An exposed helix offers a binder little to grip when much of its face is alanine. At this site, small methyl groups lay among a histidine, a serine and charged side chains of both signs, so a partner had to cover a shallow nonpolar patch while accommodating its polar surroundings. The target was an RTX toxin-activating lysine-acyltransferase from an unclassified Duganella, possibly a single domain of it, and the binder was an antibody Fv.

Target sequence: MSKSLIVICPKVAPSQKSEAELLGAMVWLWMNSSTHCRCPLEDLHRLLMPAIKTGQFVLALQNDETQQPVGLMTWANLTPEAELRYLQTLDRTLQPRDWEEGDRPWILDIVAPFGDISPLVSAIRHVLPMGSFRSLYHRGHETGLKVQHFKCLGVTKAEQAHYWASRPLPQNFNK

Starting Fv: VH: EVQLQQSGPELVKPGASVKMSCKASGYTEPVDLAHWVKQKPGQGLEWIGYIDIEEGTTKYNEKFKGKATLTSDKSSSTAYMELSSLTSEDSAVYYCARGVTMEYWGQGTLVTVSA VL: DIVMTQSPATLSVTPGDRVSLSCRASQSIRNDLHWYRQKSHESPRLLIKYASTLASGIPSRFSGSGSGSDFTLSINSVEPEDVGVYYCQNTLGQRYTFGSGTKLEIK

Predicted structure:
Amino acid sequence: MSKSLIVICPKVAPSQKSEAELLGAMVWLWMNSSTHCRCPLEDLHRLLMPAIKTGQFVLALQNDETQQPVGLMTWANLTPEAELRYLQTLDRTLQPRDWEEGDRPWILDIVAPFGDISPLVSAIRHVLPMGSFRSLYHRGHETGLKVQHFKCLGVTKAEQAHYWASRPLPQNFNK
Amino acid sequence: EVQLQQSGPELVKPGASVKMSCKASGYTEPVDLAHWVKQKPGQGLEWIGYIDIEEGTTKYNEKFKGKATLTSDKSSSTAYMELSSLTSEDSAVYYCARGVTMEYWGQGTLVTVSA
Amino acid sequence: DIVMTQSPATLSVTPGDRVSLSCRASQSIRNDLHWYRQKSHESPRLLIKYASTLASGIPSRFSGSGSGSDFTLSINSVEPEDVGVYYCQNTLGQRYTFGSGTKLEIK
Repeated sequence: MSKSLIVICPKVAPSQKSEAELLGAMVWLWMNSSTHCRCPLEDLHRLLMPAIKTGQFVLALQNDETQQPVGLMTWANLTPEAELRYLQTLDRTLQPRDWEEGDRPWILDIVAPFGDISPLVSAIRHVLPMGSFRSLYHRGHETGLKVQHFKCLGVTKAEQAHYWASRPLPQNFNK
Repeated sequence: EVQLQQSGPELVKPGASVKMSCKASGYTEPVDLAHWVKQKPGQGLEWIGYIDIEEGTTKYNEKFKGKATLTSDKSSSTAYMELSSLTSEDSAVYYCARGVTMEYWGQGTLVTVSA
Repeated sequence: DIVMTQSPATLSVTPGDRVSLSCRASQSIRNDLHWYRQKSHESPRLLIKYASTLASGIPSRFSGSGSGSDFTLSINSVEPEDVGVYYCQNTLGQRYTFGSGTKLEIK
């Protein structure tokens, strides 16, 4: 039933791939994504290279001779200051230094241009079993931002609720 | 309005067990943790453990493992605590508190262990 | 094991006084510190959560401050109804530890 994927997550296990190989795989996914394919090269430095340097990504490849990239998730660990700035900006852009400074994990992006999002979500939940993350949800034209919480397989609802209740969002954000 | 109803007082003999309940009405928050807290006469508060009403997952203070057993019935929004092998040291008021940060408290259940 | 130390053990005041109650943790607990009041023969009531956030329905004369290991509950004008025992509580890492309490009395 489920497809076999090769999953790369340096936070869990070291990768034998070079930074250039990882970047190539990530750009392959961006190139095939309608929301990313027109991004300038400068965006790679701000949005992909920090993920590579910190190891804060889950990259899924087909488990065959091609090893074609099929999915990517990136995250950053934000401080309260970085979280507020991220929520206030139109482009949600972080600086490279913001990725490791805090204890508030945020899913920054999920890229699955070939329609295989369910295997990627499953891989994230299994590879990072003790993880819980914030992410943004809205339809783009709505007046308010909605924050949702992602729970990995090994985290209970009680643990997730406790973790985030002690890390409140900035005042007036979630009205 | 959130209201917690705890079961009535218990007078029991040493070595017996007692099971008490905590039923919530009006609770609407996404996560409902039912905490149990012990208070001996004239003394402070001691946390026993919690149960997640919906998921049934528990966490215990190590001191109370083997003494207290927490269960729940999500359809009735009721938490239960059973105390086993009672001794005079178990005589206390037992509070139920609901919420991630113990936002709502029941009136307490008095347990008296007397030979 | 985190030990929560409250001082003073007992505080006698006149209505209208400004008072401060201290709570010290044996190691840093970030902002995972909450305050409760228990009136005689009543259940505890949450006053302050996460060091400084006022709980619903609690009068604004109550406030909390501090972070890390040193925390303060302040009442800027004590009223007769404020008598009772005040407990601080650590919840860091879902380890729930209450302090020994401070008894507030009216002279």

All structures and outcomes described here came from computation, and none was measured. Residues are numbered sequentially along each chain, not by an antibody scheme. Binder residues carry the prefix VH or VL, and those without a prefix belong to the target.

In the starting model, VH lay against Lys157, Ala158 and Ala161. VL covered Glu159, His162, Ala165 and Ser166, and reached Asp103 on a nearby strand. Each variant was compared with the parent sequence, meaning the best design up to that point.

## VL Tyr50

Against the target, the VL Tyr50→Lys variant was predicted to perform far worse than the parent sequence. The tyrosine, in CDR-L2, had rested on Ala165 and Ser166, whereas the lysine variant could not be placed reliably on the target. A flat ring probably covered these small residues better than a flexible, charged chain could.

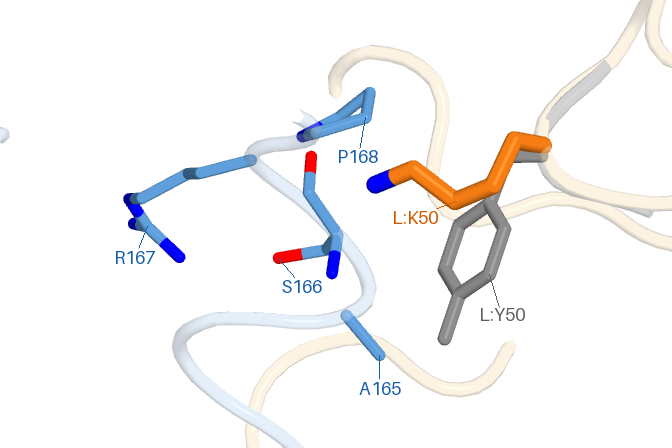
VL Tyr50→Lys laid onto the parent pose near Ala165, Ser166, Arg167 and Pro168, with the old side chain gray, the new one orange and target residues blue. These views use one predicted model apiece and draw its polar contacts as dashes; the text follows the consensus of the predictions, so the two can differ.

## VL Asp32

With VL Asp32→Ser, predicted affinity stayed about where it was. This CDR-L1 aspartate had only grazed His162 and Ser166, and serine made no lasting contact. Elsewhere, gains and losses appeared to balance, as when VH Glu55 traded a backbone hydrogen bond to Lys157 for a salt bridge. The parent sequence was retained.

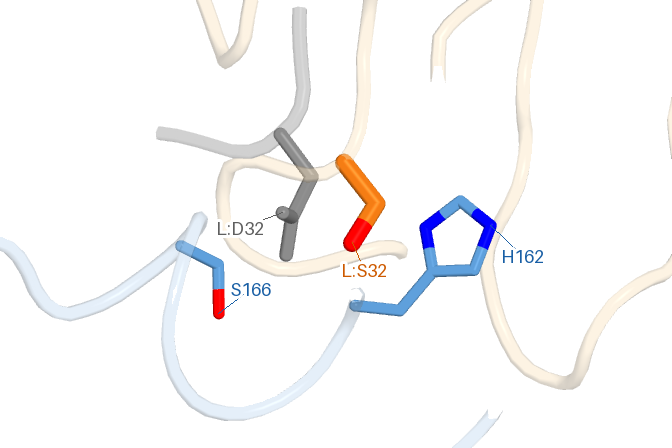
VL Asp32→Ser beside His162 and Ser166.

## VH Val100

After VH Val100→Pro, binding was expected to decrease sharply. The valine, in CDR-H3, had packed against Ala161, and with proline no dependable pose emerged. Proline is also nonpolar, but it restricts the backbone and removes an amide hydrogen, so it may have distorted the loop.

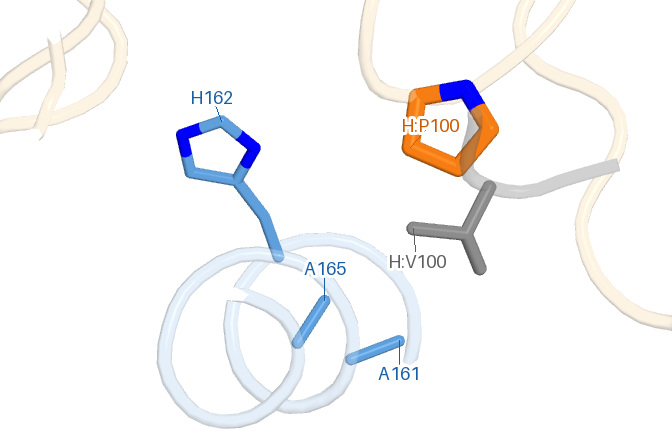
VH Val100→Pro near Ala161, His162 and Ala165.

## VH Thr57 and VL Gln94

Modelled binding improved after VH Thr57→Asp together with VL Gln94→Met. In CDR-L3, glutamine had lain against Glu159 and His162, and methionine kept those contacts while extending to Ala158. Its flexible, nonpolar chain plausibly suited the alanine methyl better than an amide did. In CDR-H2, VH residue 57 brushed Thr156 both before and after.

Nearby, VH Val100 gained His162, VH Tyr50 lost Ala158, and VH Glu55 again exchanged its hydrogen bond for a salt bridge to Lys157. Neither edit could be credited alone, and both entered the parent sequence.

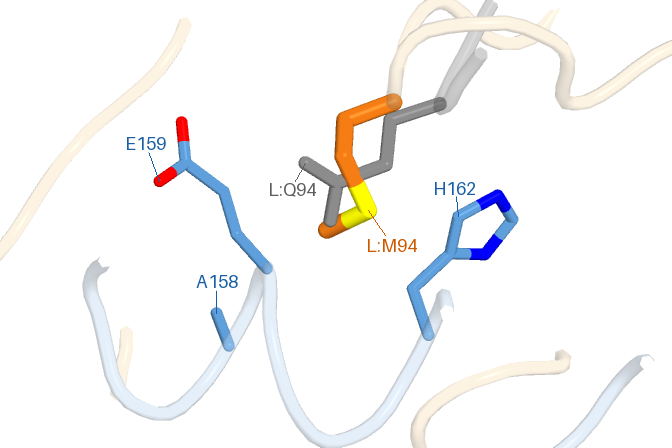
VL Gln94→Met with Ala158, Glu159 and His162.

## VH Leu33 and VL Met94

The pairing of VH Leu33→Trp with VL Met94→Thr greatly weakened the predicted interaction. Both original residues had touched Ala158, the leucine from CDR-H1, and the variant had no credible docked arrangement. Tryptophan may have crowded the helix, or threonine may have been too short to span it. Either could have accounted for the loss.

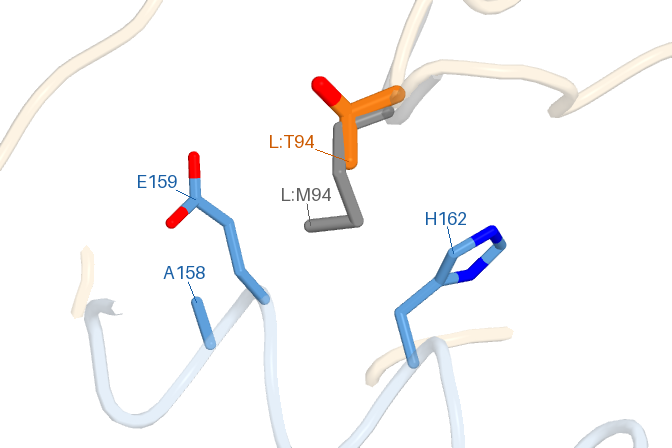
VL Met94→Thr superimposed on the parent pose beside Ala158, Glu159 and His162.

## VL Arg30, an amide

Carrying VL Arg30→Asn, the binder was impaired in computed binding. The CDR-L1 arginine had formed a salt bridge with Asp103, hydrogen-bonded to Ser166 and packed against Arg167 despite their like charges. The short, neutral asparagine held none of these contacts, and new packing of VH Val31 on Ala158 did not compensate.

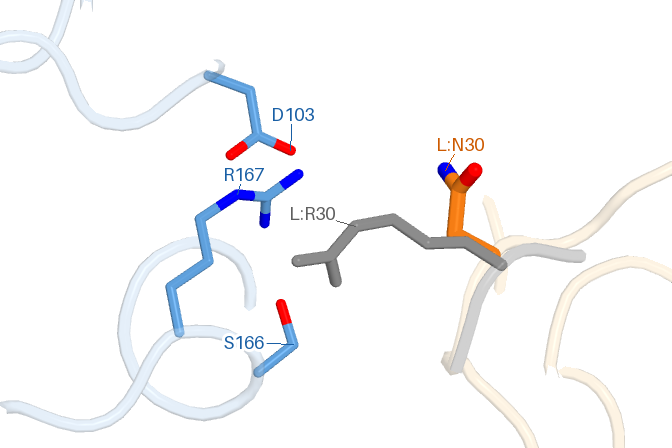
VL Arg30→Asn with Asp103, Ser166 and Arg167.

## VL Arg30, a ring

The VL Arg30→Tyr variant was predicted to perform far worse than the parent sequence. Tyrosine also made no stable contact, while VH Val31 again reached Ala158. Together, the two replacements suggested that this position needed the reach and positive charge of arginine, although the contacts did not explain why tyrosine cost more.

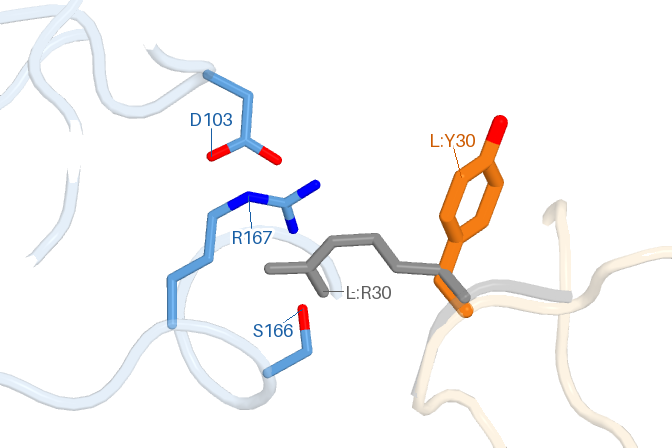
VL Arg30→Tyr with Asp103, Ser166 and Arg167.

## VH Val100 and VL Gly93

With VH Val100→Gly and VL Gly93→Arg, computed affinity was essentially unchanged. Glycine gave up the packing on Ala161 and His162, the CDR-L3 arginine merely skimmed His162 as its predecessor had, and VH Val31 picked up Ala158. The valine side chain was thus dispensable in this combination, which supported a backbone explanation for the proline result. Neither edit was kept.

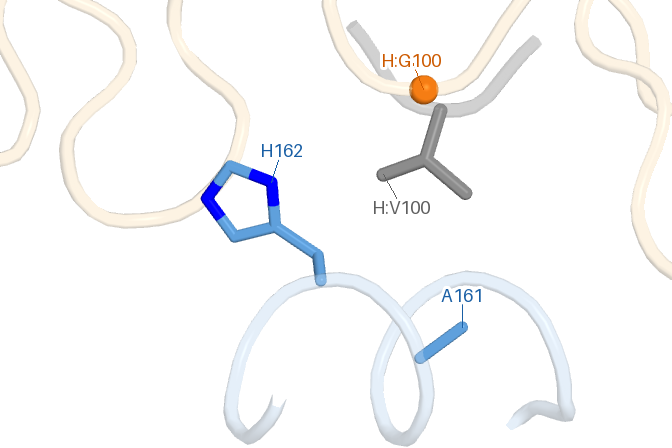
VH Val100→Gly near Ala161 and His162.

## VH Asp52

Following VH Asp52→Val, binding was expected to fall far below that of the parent sequence. The CDR-H2 aspartate had lightly touched Lys157 and Ala158, and valine touched only the alanine. So small a contact change did not explain so large a loss. The carboxylate may have offered a favorable charge near Lys157 or helped to shape its own loop.

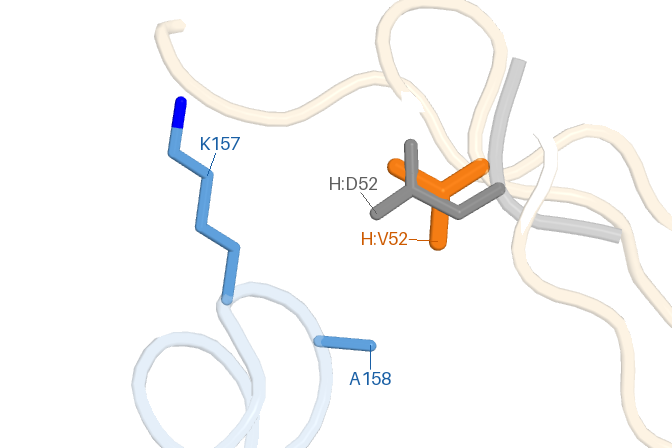
VH Asp52→Val beside Lys157 and Ala158.

## VH Asp52 and VL Asp32

Predicted binding deteriorated after VH Asp52→Gly with VL Asp32→Leu. Leucine packed on His162, which aspartate had only grazed, but glycine lost touch with the target. VH Val31 gained Lys157, while VH Glu55 reverted from its salt bridge with that lysine to a backbone hydrogen bond. The result was consistent with a need for VH Asp52, though leucine may have contributed.

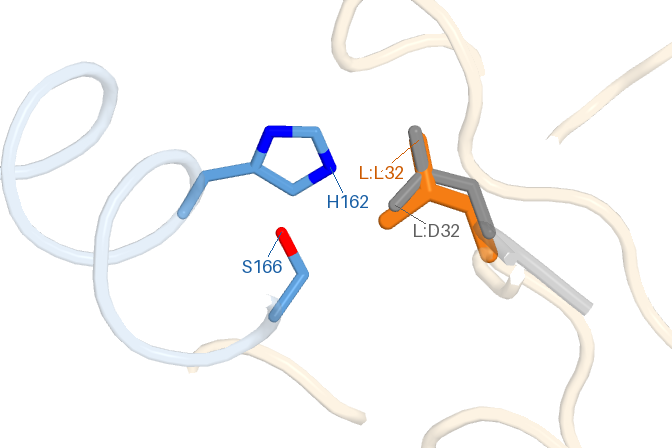
VL Asp32→Leu beside His162 and Ser166.

## VH Asp52 and VH Asp57

Combining VH Asp52→Gln with VH Asp57→Trp severely weakened the modelled interaction. The aspartates had lain at the edge of Thr156, Lys157 and Ala158, and the variant found no reliable binding position. Removing negative charge near the lysine and adding a bulky indole were both plausible causes.

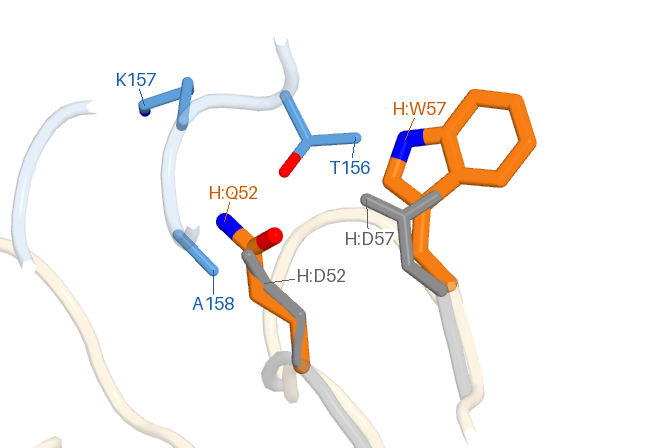
VH Asp52→Gln and VH Asp57→Trp near Thr156, Lys157 and Ala158.

## VH Val31 and VL Tyr50

Carrying VH Val31→Tyr and VL Tyr50→Lys, the binder was heavily impaired in predicted binding. The CDR-H1 valine had covered Ala161, and the VL tyrosine Ala165 and Ser166, but the variant's pose was too uncertain to interpret. Because the lysine edit had been similarly damaging alone, little could be learned about tyrosine at VH position 31.

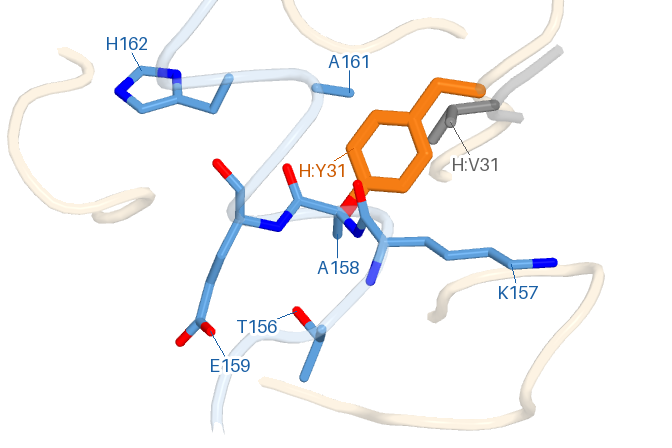
VH Val31→Tyr laid onto the parent pose along Thr156, Lys157, Ala158, Glu159, Ala161 and His162.

## VL Asp32, a hydroxyl

The VL Asp32→Ser variant, now built on the updated parent sequence, was predicted to perform on par with it. Serine brushed His162 but no longer Ser166. VL Tyr50 gained a hydrogen bond to His162 and VH Val31 reached Ala158, while VL Arg30 approached the like-charged Arg104. These shifts brought no net benefit, and the edit was set aside.

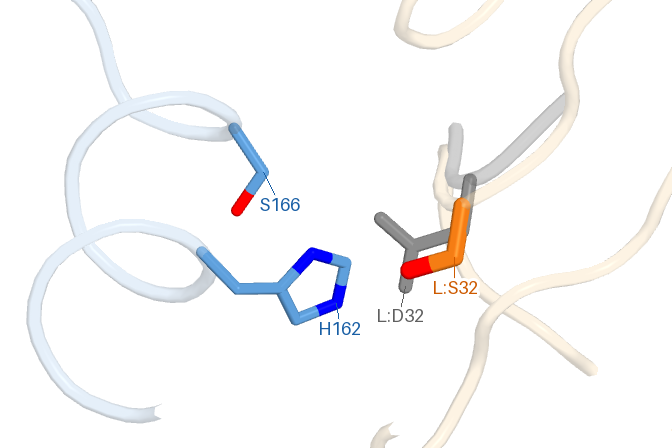
VL Asp32→Ser near His162 and Ser166.

## VH Val100 and VL Thr91

With VH Val100→Leu and VL Thr91→Asp, predicted affinity rose. Leucine packed on Ala161 and His162, as valine had, perhaps filling the space more fully. In CDR-L3, aspartate preserved the backbone hydrogen bond that threonine had made to His162 and added a side-chain one, a natural pairing of carboxylate with imidazole. Their separate contributions were unresolved, and both edits passed into the parent sequence.

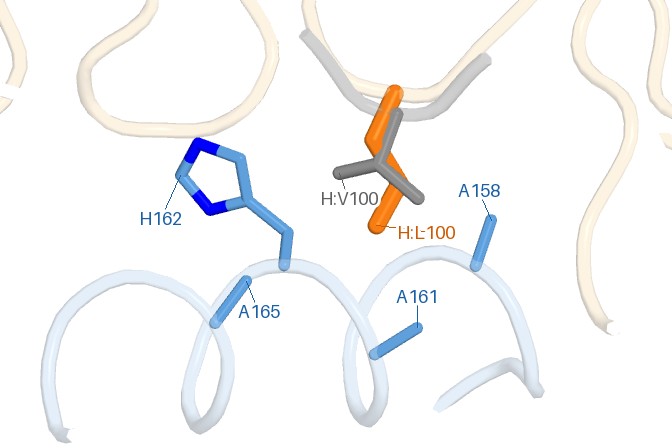
VH Val100→Leu among Ala158, Ala161, His162 and Ala165.

## VL Asp32, an amide

Once VL Asp32→Asn was introduced, binding was expected to increase, and this variant became the parent sequence. Aspartate had grazed only Ser166, and asparagine also brushed His162, a difference too slight to explain the gain. Charge removal alone was an incomplete explanation, since serine had made no difference in earlier backgrounds. The amide may have kept a useful polar shape while easing repulsion from the newly added VL Asp91.

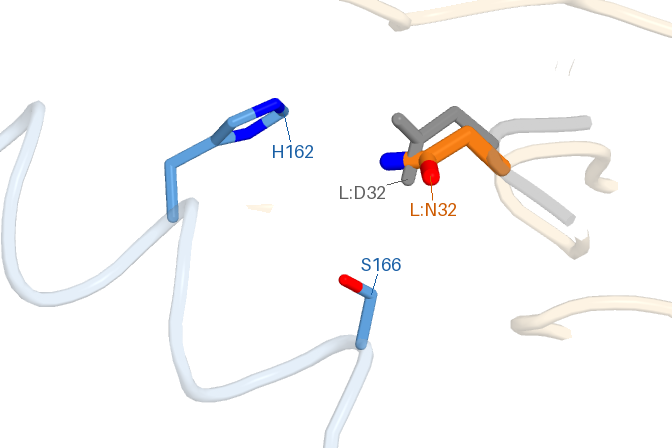
VL Asp32→Asn beside His162 and Ser166.

## VL Gly93 and VL Arg95

Modelled binding remained comparable after VL Gly93→Asp with VL Arg95→Thr. In CDR-L3, position 93 still only skimmed His162, and position 95 had no lasting target contact in either form. VH Leu33 lost its packing on Ala158 without evident cost. The edits were not carried forward.

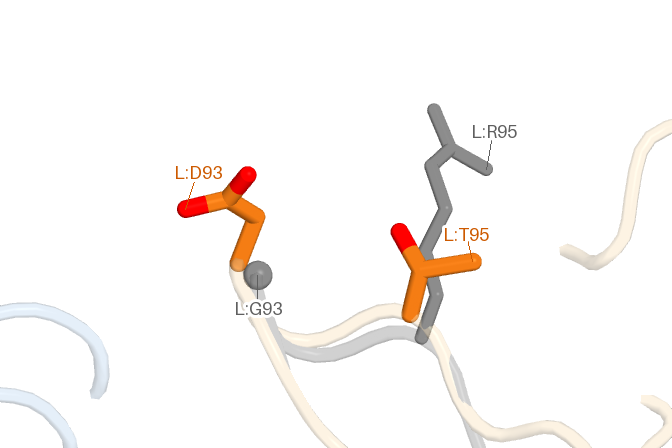
VL Gly93→Asp and VL Arg95→Thr, with no target residue close enough to be drawn.

## What the site favored

The best design combined VH Thr57→Asp and Val100→Leu with VL Asp32→Asn, Thr91→Asp and Gln94→Met. It was predicted to bind far better than the starting Fv, and its interface was modelled with confidence.

Best design: VH: EVQLQQSGPELVKPGASVKMSCKASGYTEPVDLAHWVKQKPGQGLEWIGYIDIEEGDTKYNEKFKGKATLTSDKSSSTAYMELSSLTSEDSAVYYCARGLTMEYWGQGTLVTVSA VL: DIVMTQSPATLSVTPGDRVSLSCRASQSIRNNLHWYRQKSHESPRLLIKYASTLASGIPSRFSGSGSGSDFTLSINSVEPEDVGVYYCQNDLGMRYTFGSGTKLEIK

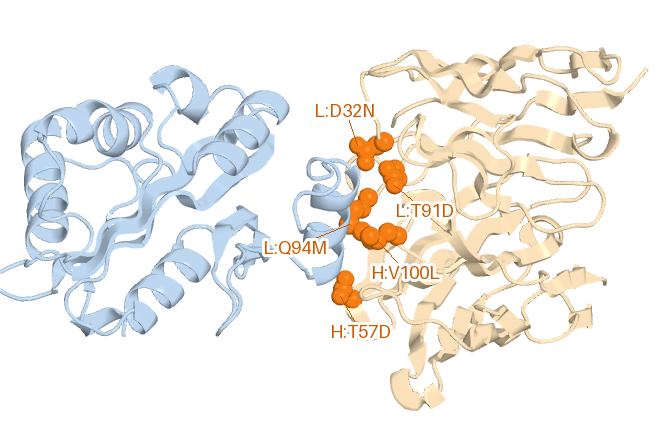
The whole final complex, with the target pale blue, the binder pale orange and side chains that differ from the start as orange spheres.

The predictions favored nonpolar cover along the helix, with VH Val31, VH Leu33, VH Leu100 and VL Met94 over Ala158, Ala161 and His162, and the ring of VL Tyr50 over Ala165 and Ser166. The methionine and VH Leu100 each arrived with another edit, so their individual worth remained uncertain.

Around this patch, the models favored specific polar partners. VL Arg30 supplied a long cation for Asp103, VL Asn31 bonded to the backbone of Ser166, and a neutral amide suited VL position 32. VL Asp91 kept its backbone hydrogen bond to His162, although the side-chain bond was absent from the final model. Acidic VH residues 52, 55 and 57 bordered Thr156 and Lys157, while VL positions 93 and 95 appeared tolerant.

The predictions argued against replacing VL Arg30 or VH Asp52 with the neutral residues tried, and against lysine at VL position 50 or proline at VH position 100. Large aromatics at VH positions 31, 33 and 57 also appeared only in poorer variants, but none was tested alone.